User: A glutamate sits amid the hydrophobic side chains of a helix in my target, a UPF0033 domain-containing protein from Euryarchaeota. How does my nanobody meet that surface?

Target sequence: MELKLKQIEDGVFELDVRGNACPFPQIYTELALKKIGDARLEIITDNPPSARDLPIVLKKRGYQVESEKEGDHWRIKIWK

Starting nanobody: EVQLVESGGGLVQAGGSLRLSCVASGIIIIYNYIAWYRQPPGNERDWVATISEDRTYYADSVKGRFTVSRDNAKNTLYLQMNSLEPEDTATYYCWDIENEIWGQGTLVTVSS

Predicted starting complex, target first:
């Protein structure tokens, strides 16, 4: 498995995890956050349980999180 | 050089228990995401569990039966397997997600 982070702006990274069921969207998000440090992260997921639970978990860990449904997937924006 | 070496595989009867070990070198195991995978005969590798510094994740098929733990002083990851069933028969691998390094595998055979 390869973590394919895409820099979409200065200090903002995107990670597409569509096609993954629980718990992989969370695992990959945590790995990305470890790798990018203080940069902002946007996650793309098509897994409804992950879209519901990931913002809850990350807010408890002290992140700011916004989630928006974009057609057939969710975009989850994560920063500190 | 990062290396992972699995051991502890063998033949066990259904309902039994077995503990696998994964000894790491070239990394400090507590700081890396390390996963256990298994490959049943003639099938693709299936995810079993992942451990990070502060949490552990399990596949639904093994929840409640398998436990991942580690001994940081020995830089070793363990997979405790209880209530084994014939479908648990596989070669078990540990995998360092961040360095993309696989171990050589250790074979577990569960007989009925």
């Amino acid at each position: 498995m390869e973590l394919k982070l895409k820099q979409i702006e200065d200090g903002v990274f995107e990670l597409d995890v569509r096609g993954n069921a629980c718990p992989f969207p969370q695992i990959y998000t945590e790995l990305a956050l470890k790798k990018i440090g203080d940069a902002r992260l946007e996650i793309i997921t098509d897994n409804p349980p992950s879209a519901r639970d990931l913002p809850i978990v990350l807010k408890k860990r002290g992140y700011q999180v916004e989630s928006e449904k974009e057609g057939d997937h969710w975009r989850i924006k994560i920063w500190k | 050089e990062v290396q992972l070496v699995e051991s502890g595989g063998g033949l066990v009867q259904a309902g039994g228990s077995l503990r696998l070990s994964c000894v790491a070198s070239g990394i400090i195991i507590i700081y890396n995401y390390i996963a256990w995978y298994r490959q049943p005969p003639g099938n693709e590798r299936d995810w079993v569990a992942t451990i990070s510094e502060d949490r552990t994740y399990y596949a639904d098929s093994v929840k409640g039966r398998f436990t991942v733990s580690r001994d940081n002083a020995k830089n070793t990851l363990y997979l405790q397997m209880n209530s084994l069933e014939p479908e648990d028969t596989a070669t078990y691998y540990c995998w360092d997600i961040e360095n993309e390094i696989w171990g050589q595998g250790t074979l577990v055979t569960v007989s009925s």

Model: That glutamate is E30, numbering each chain sequentially rather than by an antibody scheme. All structures and binding outcomes here come from computation, not measurement.

Target E30 takes hydrogen bonds from the binder's Y33 in CDR1 and Y57 in CDR2, and forms a salt bridge with binder R55. Nearby, target P23, F24, I27 and L31 make a nonpolar strip, with M1 and the positively charged K34 and R61 also in the site. Each trial is compared with the template, meaning the best design so far.

User: What does Y33L do to the starting nanobody?

Model: Predicted affinity is about unchanged, so the template stays. The tyrosine rests against target I27 and L31 and hydrogen-bonds to E30, whereas leucine only grazes all three. Binder S52 picks up a hydrogen bond to E30, which may offset some of the loss.

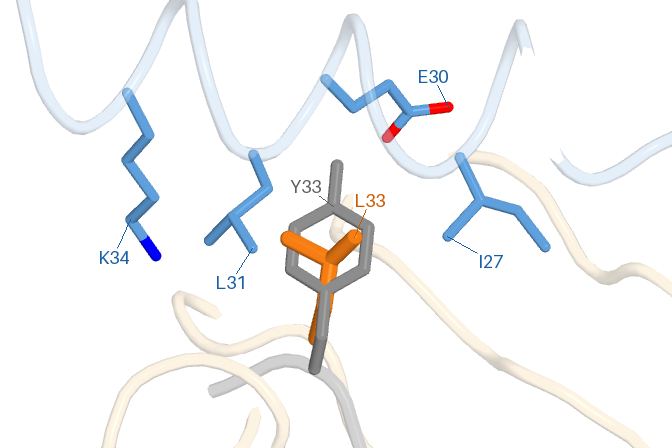
Binder Y33L with target I27, E30, L31 and K34, showing the old side chain in gray, the new one in orange and target residues in blue. Dashes in these pictures mark polar contacts in a single prediction; the description keeps to bonds found in a majority of the models.

User: And the same substitution in CDR2, Y57L?

Model: Predicted affinity falls, and the mutation is dropped. Binder Y57 lies against target P23 and I27 while hydrogen-bonding to E30. The leucine variant has no reliable modeled pose, so I can only infer that a smaller, purely nonpolar side chain cannot do both jobs.

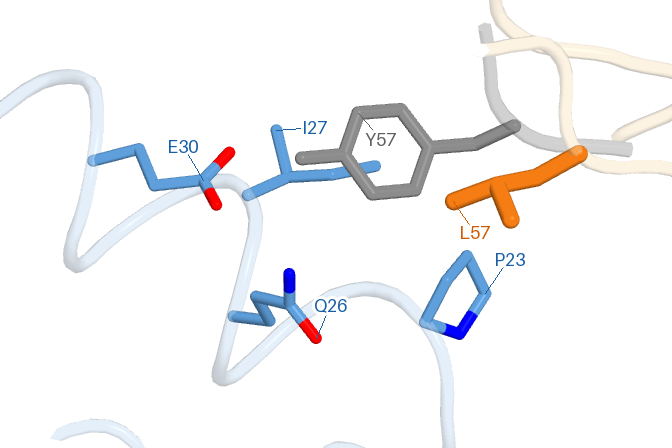
Binder Y57L beside target P23, Q26, I27 and E30.

User: What about Y57I?

Model: This variant is also predicted to bind more weakly than the template, and cannot be placed with confidence. Isoleucine branches closer to the backbone than leucine, but it likewise lacks the flat ring and the hydroxyl, which may be why neither substitutes for tyrosine.

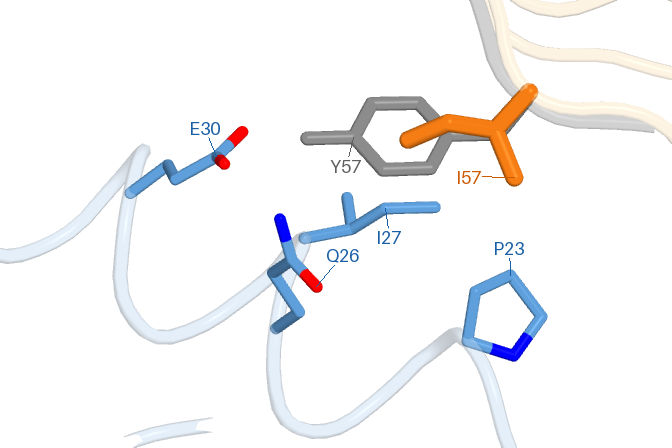
Binder Y57I laid onto the earlier design's pose, with target P23, Q26, I27 and E30.

User: How does D54E fare?

Model: Predicted affinity holds about level, so D54 stays. This CDR2 aspartate forms a salt bridge with target R61. Glutamate carries the same charge on a longer arm, yet only brushes the arginine. That suggests the salt bridge contributes little.

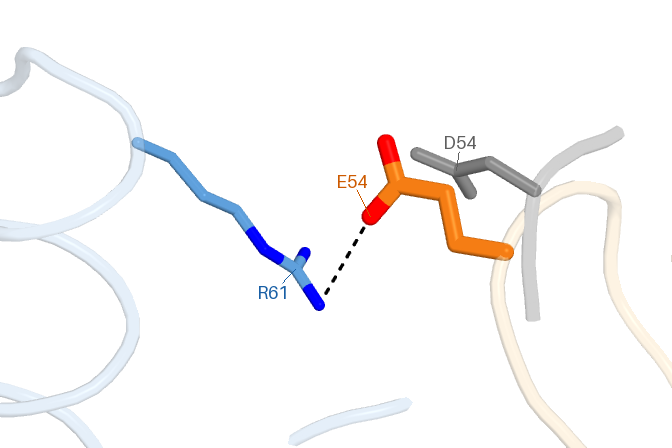
Binder D54E next to target R61.

User: Suppose CDR3 takes W95Y and E98Q together.

Model: The pair leaves predicted affinity about the same, and neither is kept. Binder W95 hardly reaches target M1, while Y95 hydrogen-bonds to its backbone. Binder Q98 still leans on target L31 but loses the glutamate's packing and salt bridge with K34. A gain and a loss may cancel, or both may be small.

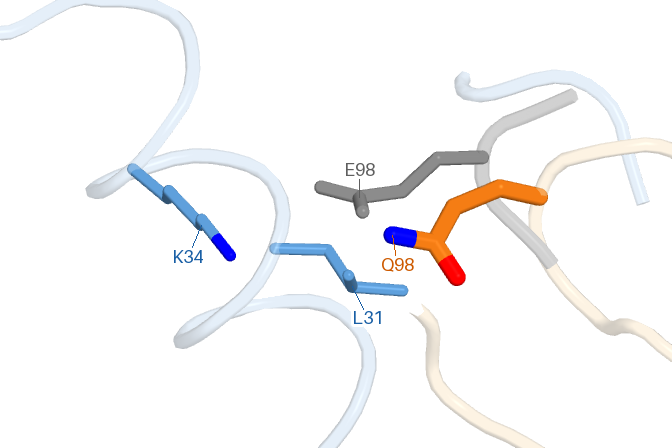
Binder E98Q with target L31 and K34.

User: What happens with R55S?

Model: Predicted affinity decreases, so the template keeps its arginine. Binder R55, in CDR2, pairs with the charge of target E30 and lies against R61 despite their like charges. The serine variant's pose is uncertain, but such a short, neutral side chain probably supplies neither contact.

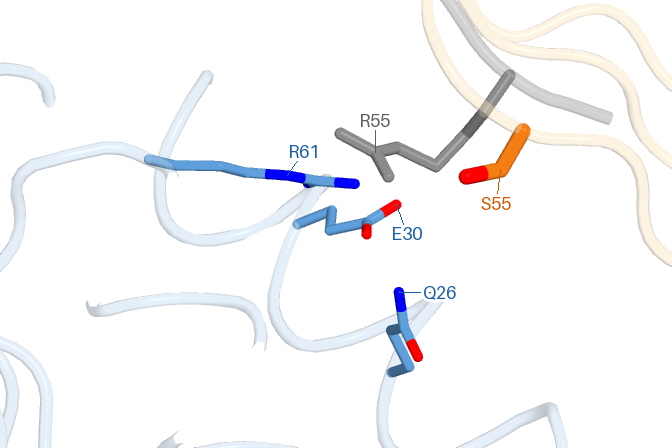
Binder R55S near target Q26, E30 and R61.

User: And N32E, in CDR1?

Model: There is no real change in predicted affinity, and N32 stays. Asparagine and glutamate both merely skim target K34. A negative charge near a lysine can look attractive, but no salt bridge appears here.

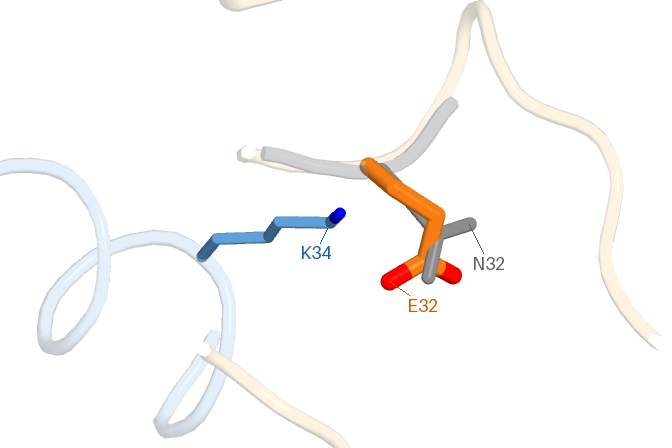
Binder N32E beside target K34.

User: What if D54Q removes the charge facing target R61?

Model: Predicted affinity stays about where it is, as does the template. Glutamine gives up the salt bridge and makes no lasting contact with the target. As with D54E, the ion pair looks dispensable, perhaps because water competes well for both charges.

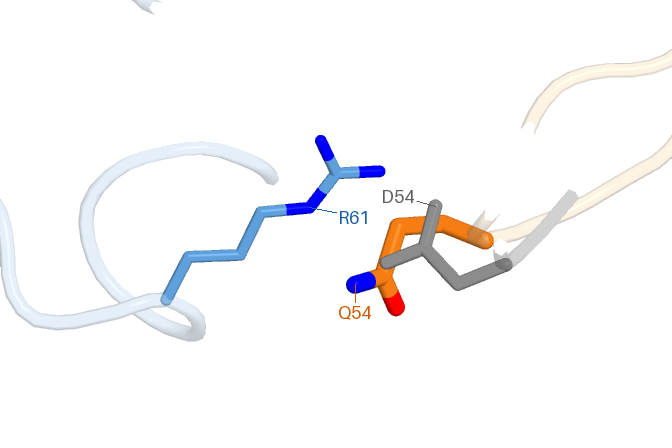
Binder D54Q with target R61.

User: How about Y33D?

Model: The nanobody is predicted to bind more weakly, and the mutation is discarded. No dependable pose emerges. Aspartate would remove the ring that covers target I27 and L31 and put a negative charge near E30. Since leucine is tolerated here, charge or polarity is a likelier cause than loss of the ring alone.

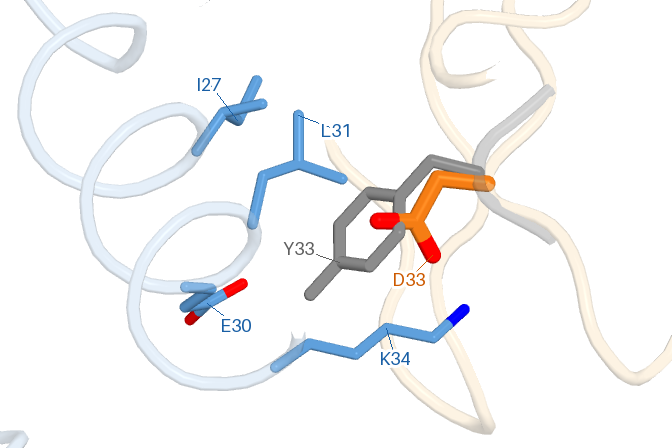
Binder Y33D laid onto the earlier design's pose, with target I27, E30, L31 and K34.

User: What does R55W do?

Model: Predicted affinity falls, so R55 remains. The modeled placement is again unreliable. Tryptophan offers plenty of surface but cannot form a salt bridge with target E30. With both a small and a large neutral replacement losing ground, arginine's charge or flexible reach seems to matter in this template.

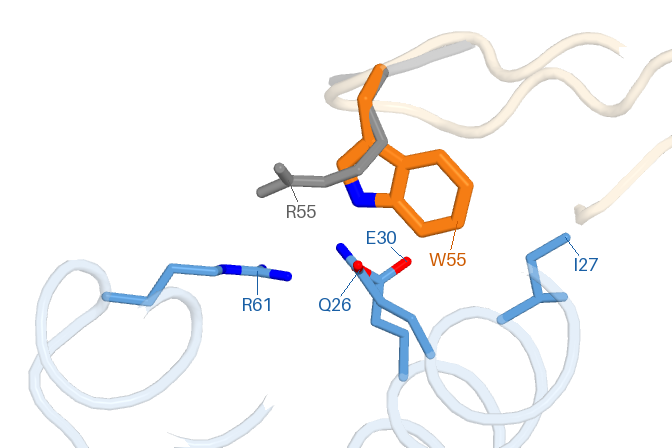
Binder R55W laid onto the earlier design's pose, with target Q26, I27, E30 and R61.

User: And D54Y?

Model: Predicted affinity rises, and this variant becomes the template. In place of the salt bridge to target R61, the tyrosine packs against both R61 and E30. Binder Y33 also settles against E30, and binder R55 no longer holds its charge close to R61.

Charged side chains have carbon stems, and arginine has a flat end, on which a ring can rest. That added packing plausibly explains why tyrosine helps where glutamate and glutamine make no difference.

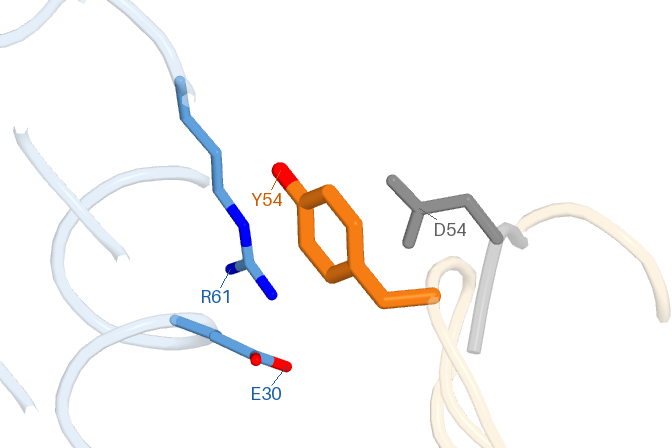
Binder D54Y with target E30 and R61.

User: With Y54 in place, what about I97M?

Model: The design is predicted to bind more tightly, so M97 joins the template. In the Y54 design, this CDR3 isoleucine makes only glancing contact with target M1 and L31. Methionine packs against L31, probably because its longer, unbranched chain reaches the nonpolar strip more easily.

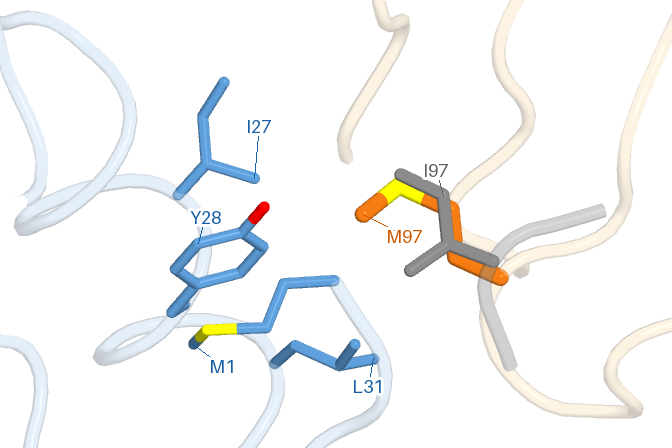
Binder I97M among target M1, I27, Y28 and L31.

User: How do Y31W and Y57M do together?

Model: Predicted affinity falls sharply, and both are dropped. Binder position 31 keeps its backbone hydrogen bond with target K34. Binder M57 still covers target P23 and I27, but loses the hydrogen bonds that Y57 makes to Q26 and E30 in this template. That loss is the likelier cause, though the trial cannot clear Y31W.

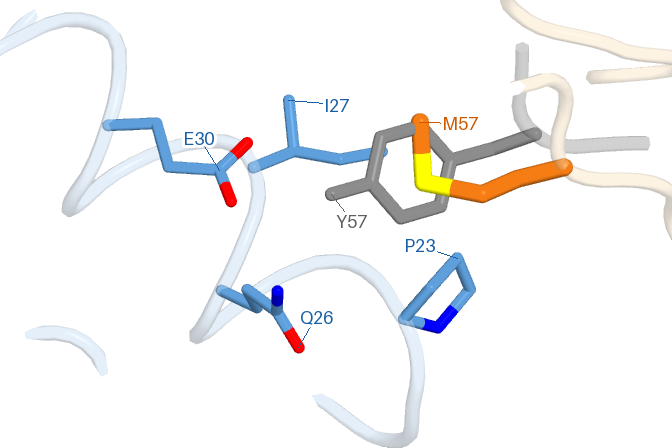
Binder Y57M with target P23, Q26, I27 and E30.

User: What about Y54H with Y57D?

Model: There is a large decrease in predicted affinity, so the template stands. Binder H54 stays against target R61 but no longer packs with E30. Binder D57 retains only target P23, losing I27 and both hydrogen bonds, and its charge may be unwelcome near E30. Both mutations remove contacts, so their shares cannot be separated.

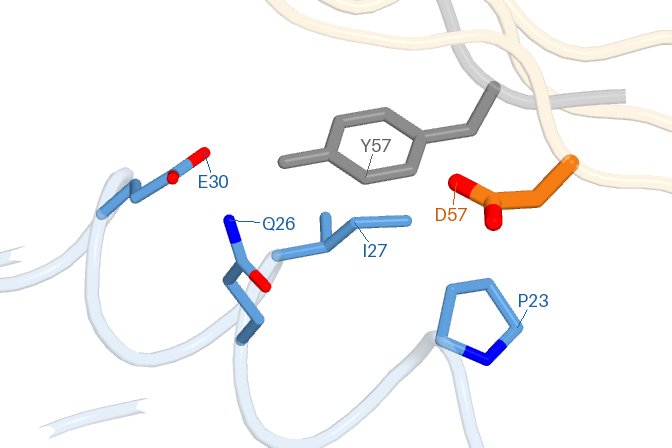
Binder Y57D beside target P23, Q26, I27 and E30.

User: And Y57N alone?

Model: Predicted affinity decreases, and Y57 stays. Asparagine touches target P23 but gives up the I27 packing and the hydrogen bonds to Q26 and E30. Binder Y33 regains contact with I27, and binder R55 its salt bridge to E30, without making up the difference. A polar group apparently needs tyrosine's reach to be useful here.

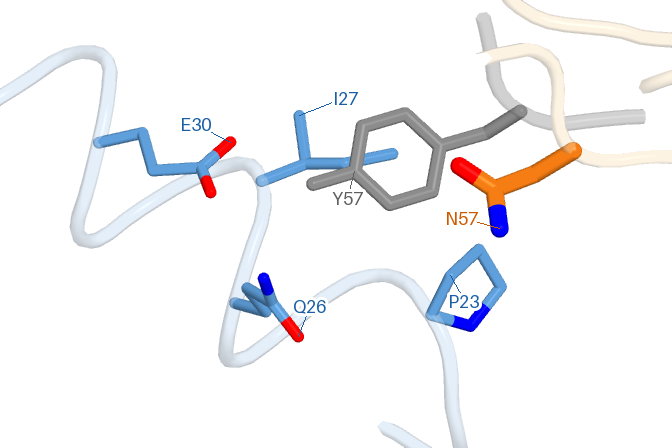
Binder Y57N near target P23, Q26, I27 and E30.

User: What comes of combining Y33F and E100D?

Model: Predicted affinity increases, and both mutations enter the template. Binder F33 loses the hydrogen bond to target E30 but keeps its ring against E30, L31 and K34. In CDR3, E100 sits against the like-charged target E2, whereas D100 rests on target M1. Binder M97 trades its L31 packing for a backbone-to-backbone hydrogen bond with M1, and binder Y57 adds packing with Q26.

Relief of charge repulsion may contribute, as may the new contacts, but neither mutation can take the credit alone.

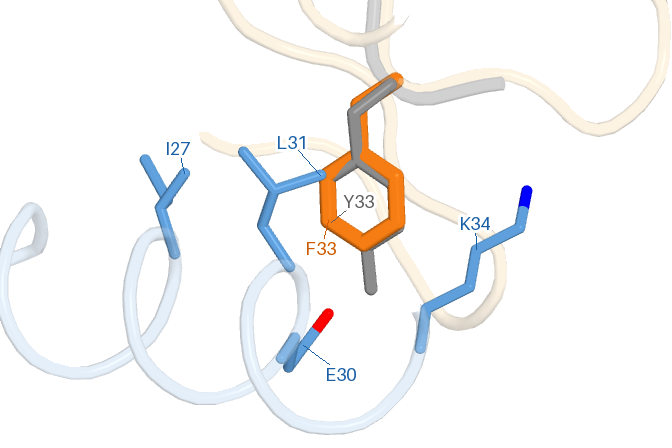
Binder Y33F with target I27, E30, L31 and K34.

User: What if F33Y restores the hydroxyl, alongside E98D?

Model: That combination is predicted to bind more weakly, so the template keeps F33 and E98. Binder Y33 recovers its hydrogen bond to target E30 while binder S52 loses its own, and the ring contacts I27 instead of K34. Binder D98 preserves the salt bridge with K34 but no longer packs against L31 or K34. The shorter acid may be responsible, although this trial does not isolate it.

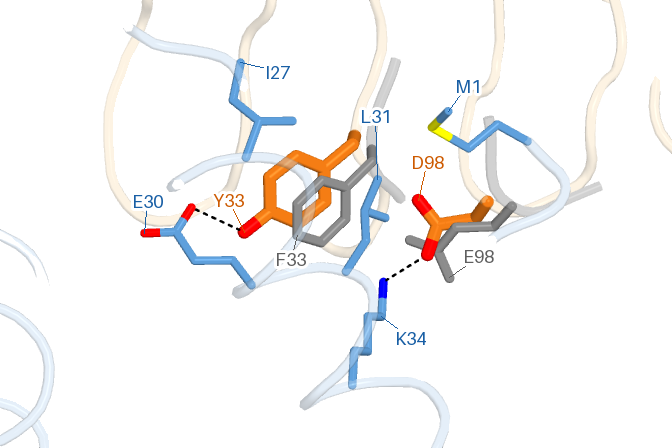
Binder F33Y and E98D with target M1, I27, E30, L31 and K34.

User: How does Y31D fare?

Model: Predicted affinity is essentially unchanged, and Y31 stays. Both residues hydrogen-bond to target K34 through the binder's backbone, which probably explains why so different a side chain matters so little.

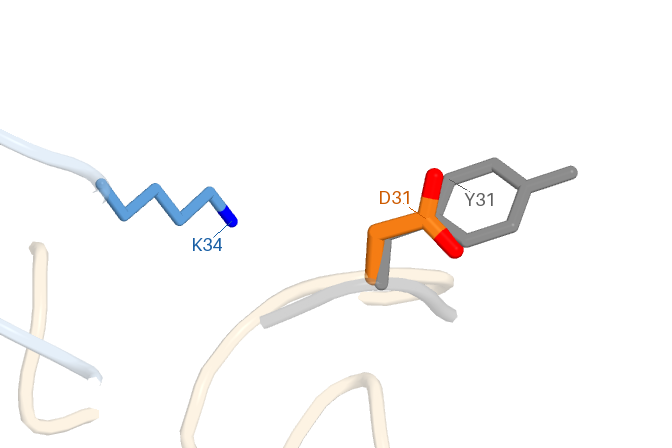
Binder Y31D beside target K34.

User: Which design comes out best overall?

Model: The template carrying Y33F, D54Y, I97M and E100D. It is predicted to bind far more tightly than the starting nanobody, and its interface is modeled with confidence.

Final sequence: EVQLVESGGGLVQAGGSLRLSCVASGIIIIYNFIAWYRQPPGNERDWVATISEYRTYYADSVKGRFTVSRDNAKNTLYLQMNSLEPEDTATYYCWDMENDIWGQGTLVTVSS

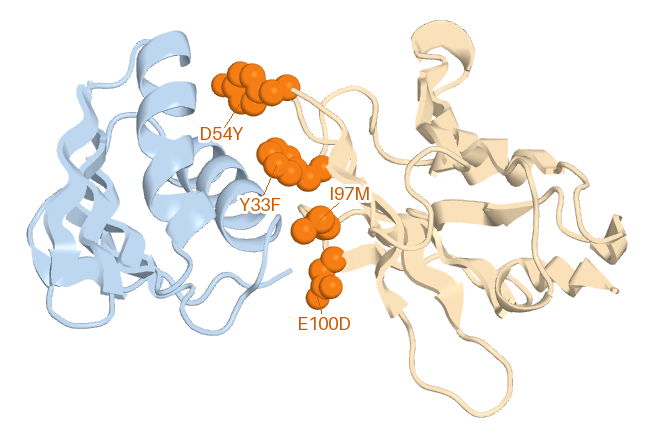
The whole final complex, with the target in pale blue, the binder in pale orange and side chains that differ from the start as orange spheres.

User: So what does this target want from a binder?

Model: The predictions favor aromatic rings around target E30. Binder Y57 is the clearest case, covering P23, Q26 and I27 while hydrogen-bonding to E30. At binder position 54, they prefer a tyrosine lying on E30 and R61 to a salt bridge. Position 33 suits a nonpolar ring against E30, L31 and K34, and its hydroxyl appears optional when binder S52 bonds to E30. Binder W47 covers target P23 and F24, and binder T50 meets I27, though no trial varies them.

In CDR3, the favored design has methionine at 97, which joins W95 and D100 around target M1, and a glutamate at 98, long enough to pack against target L31 while pairing with K34.

The predictions argue against aliphatic or short polar replacements for binder Y57, and against aspartate at 33. They also disfavor serine or tryptophan at 55 in the starting design, although R55 is not among the final contacts. Adding acids at binder positions 31 or 32, near target K34, brings no predicted gain. Even around this site's charged residues, the predictions tend to favor side chains that pack closely over those that only supply an opposite charge.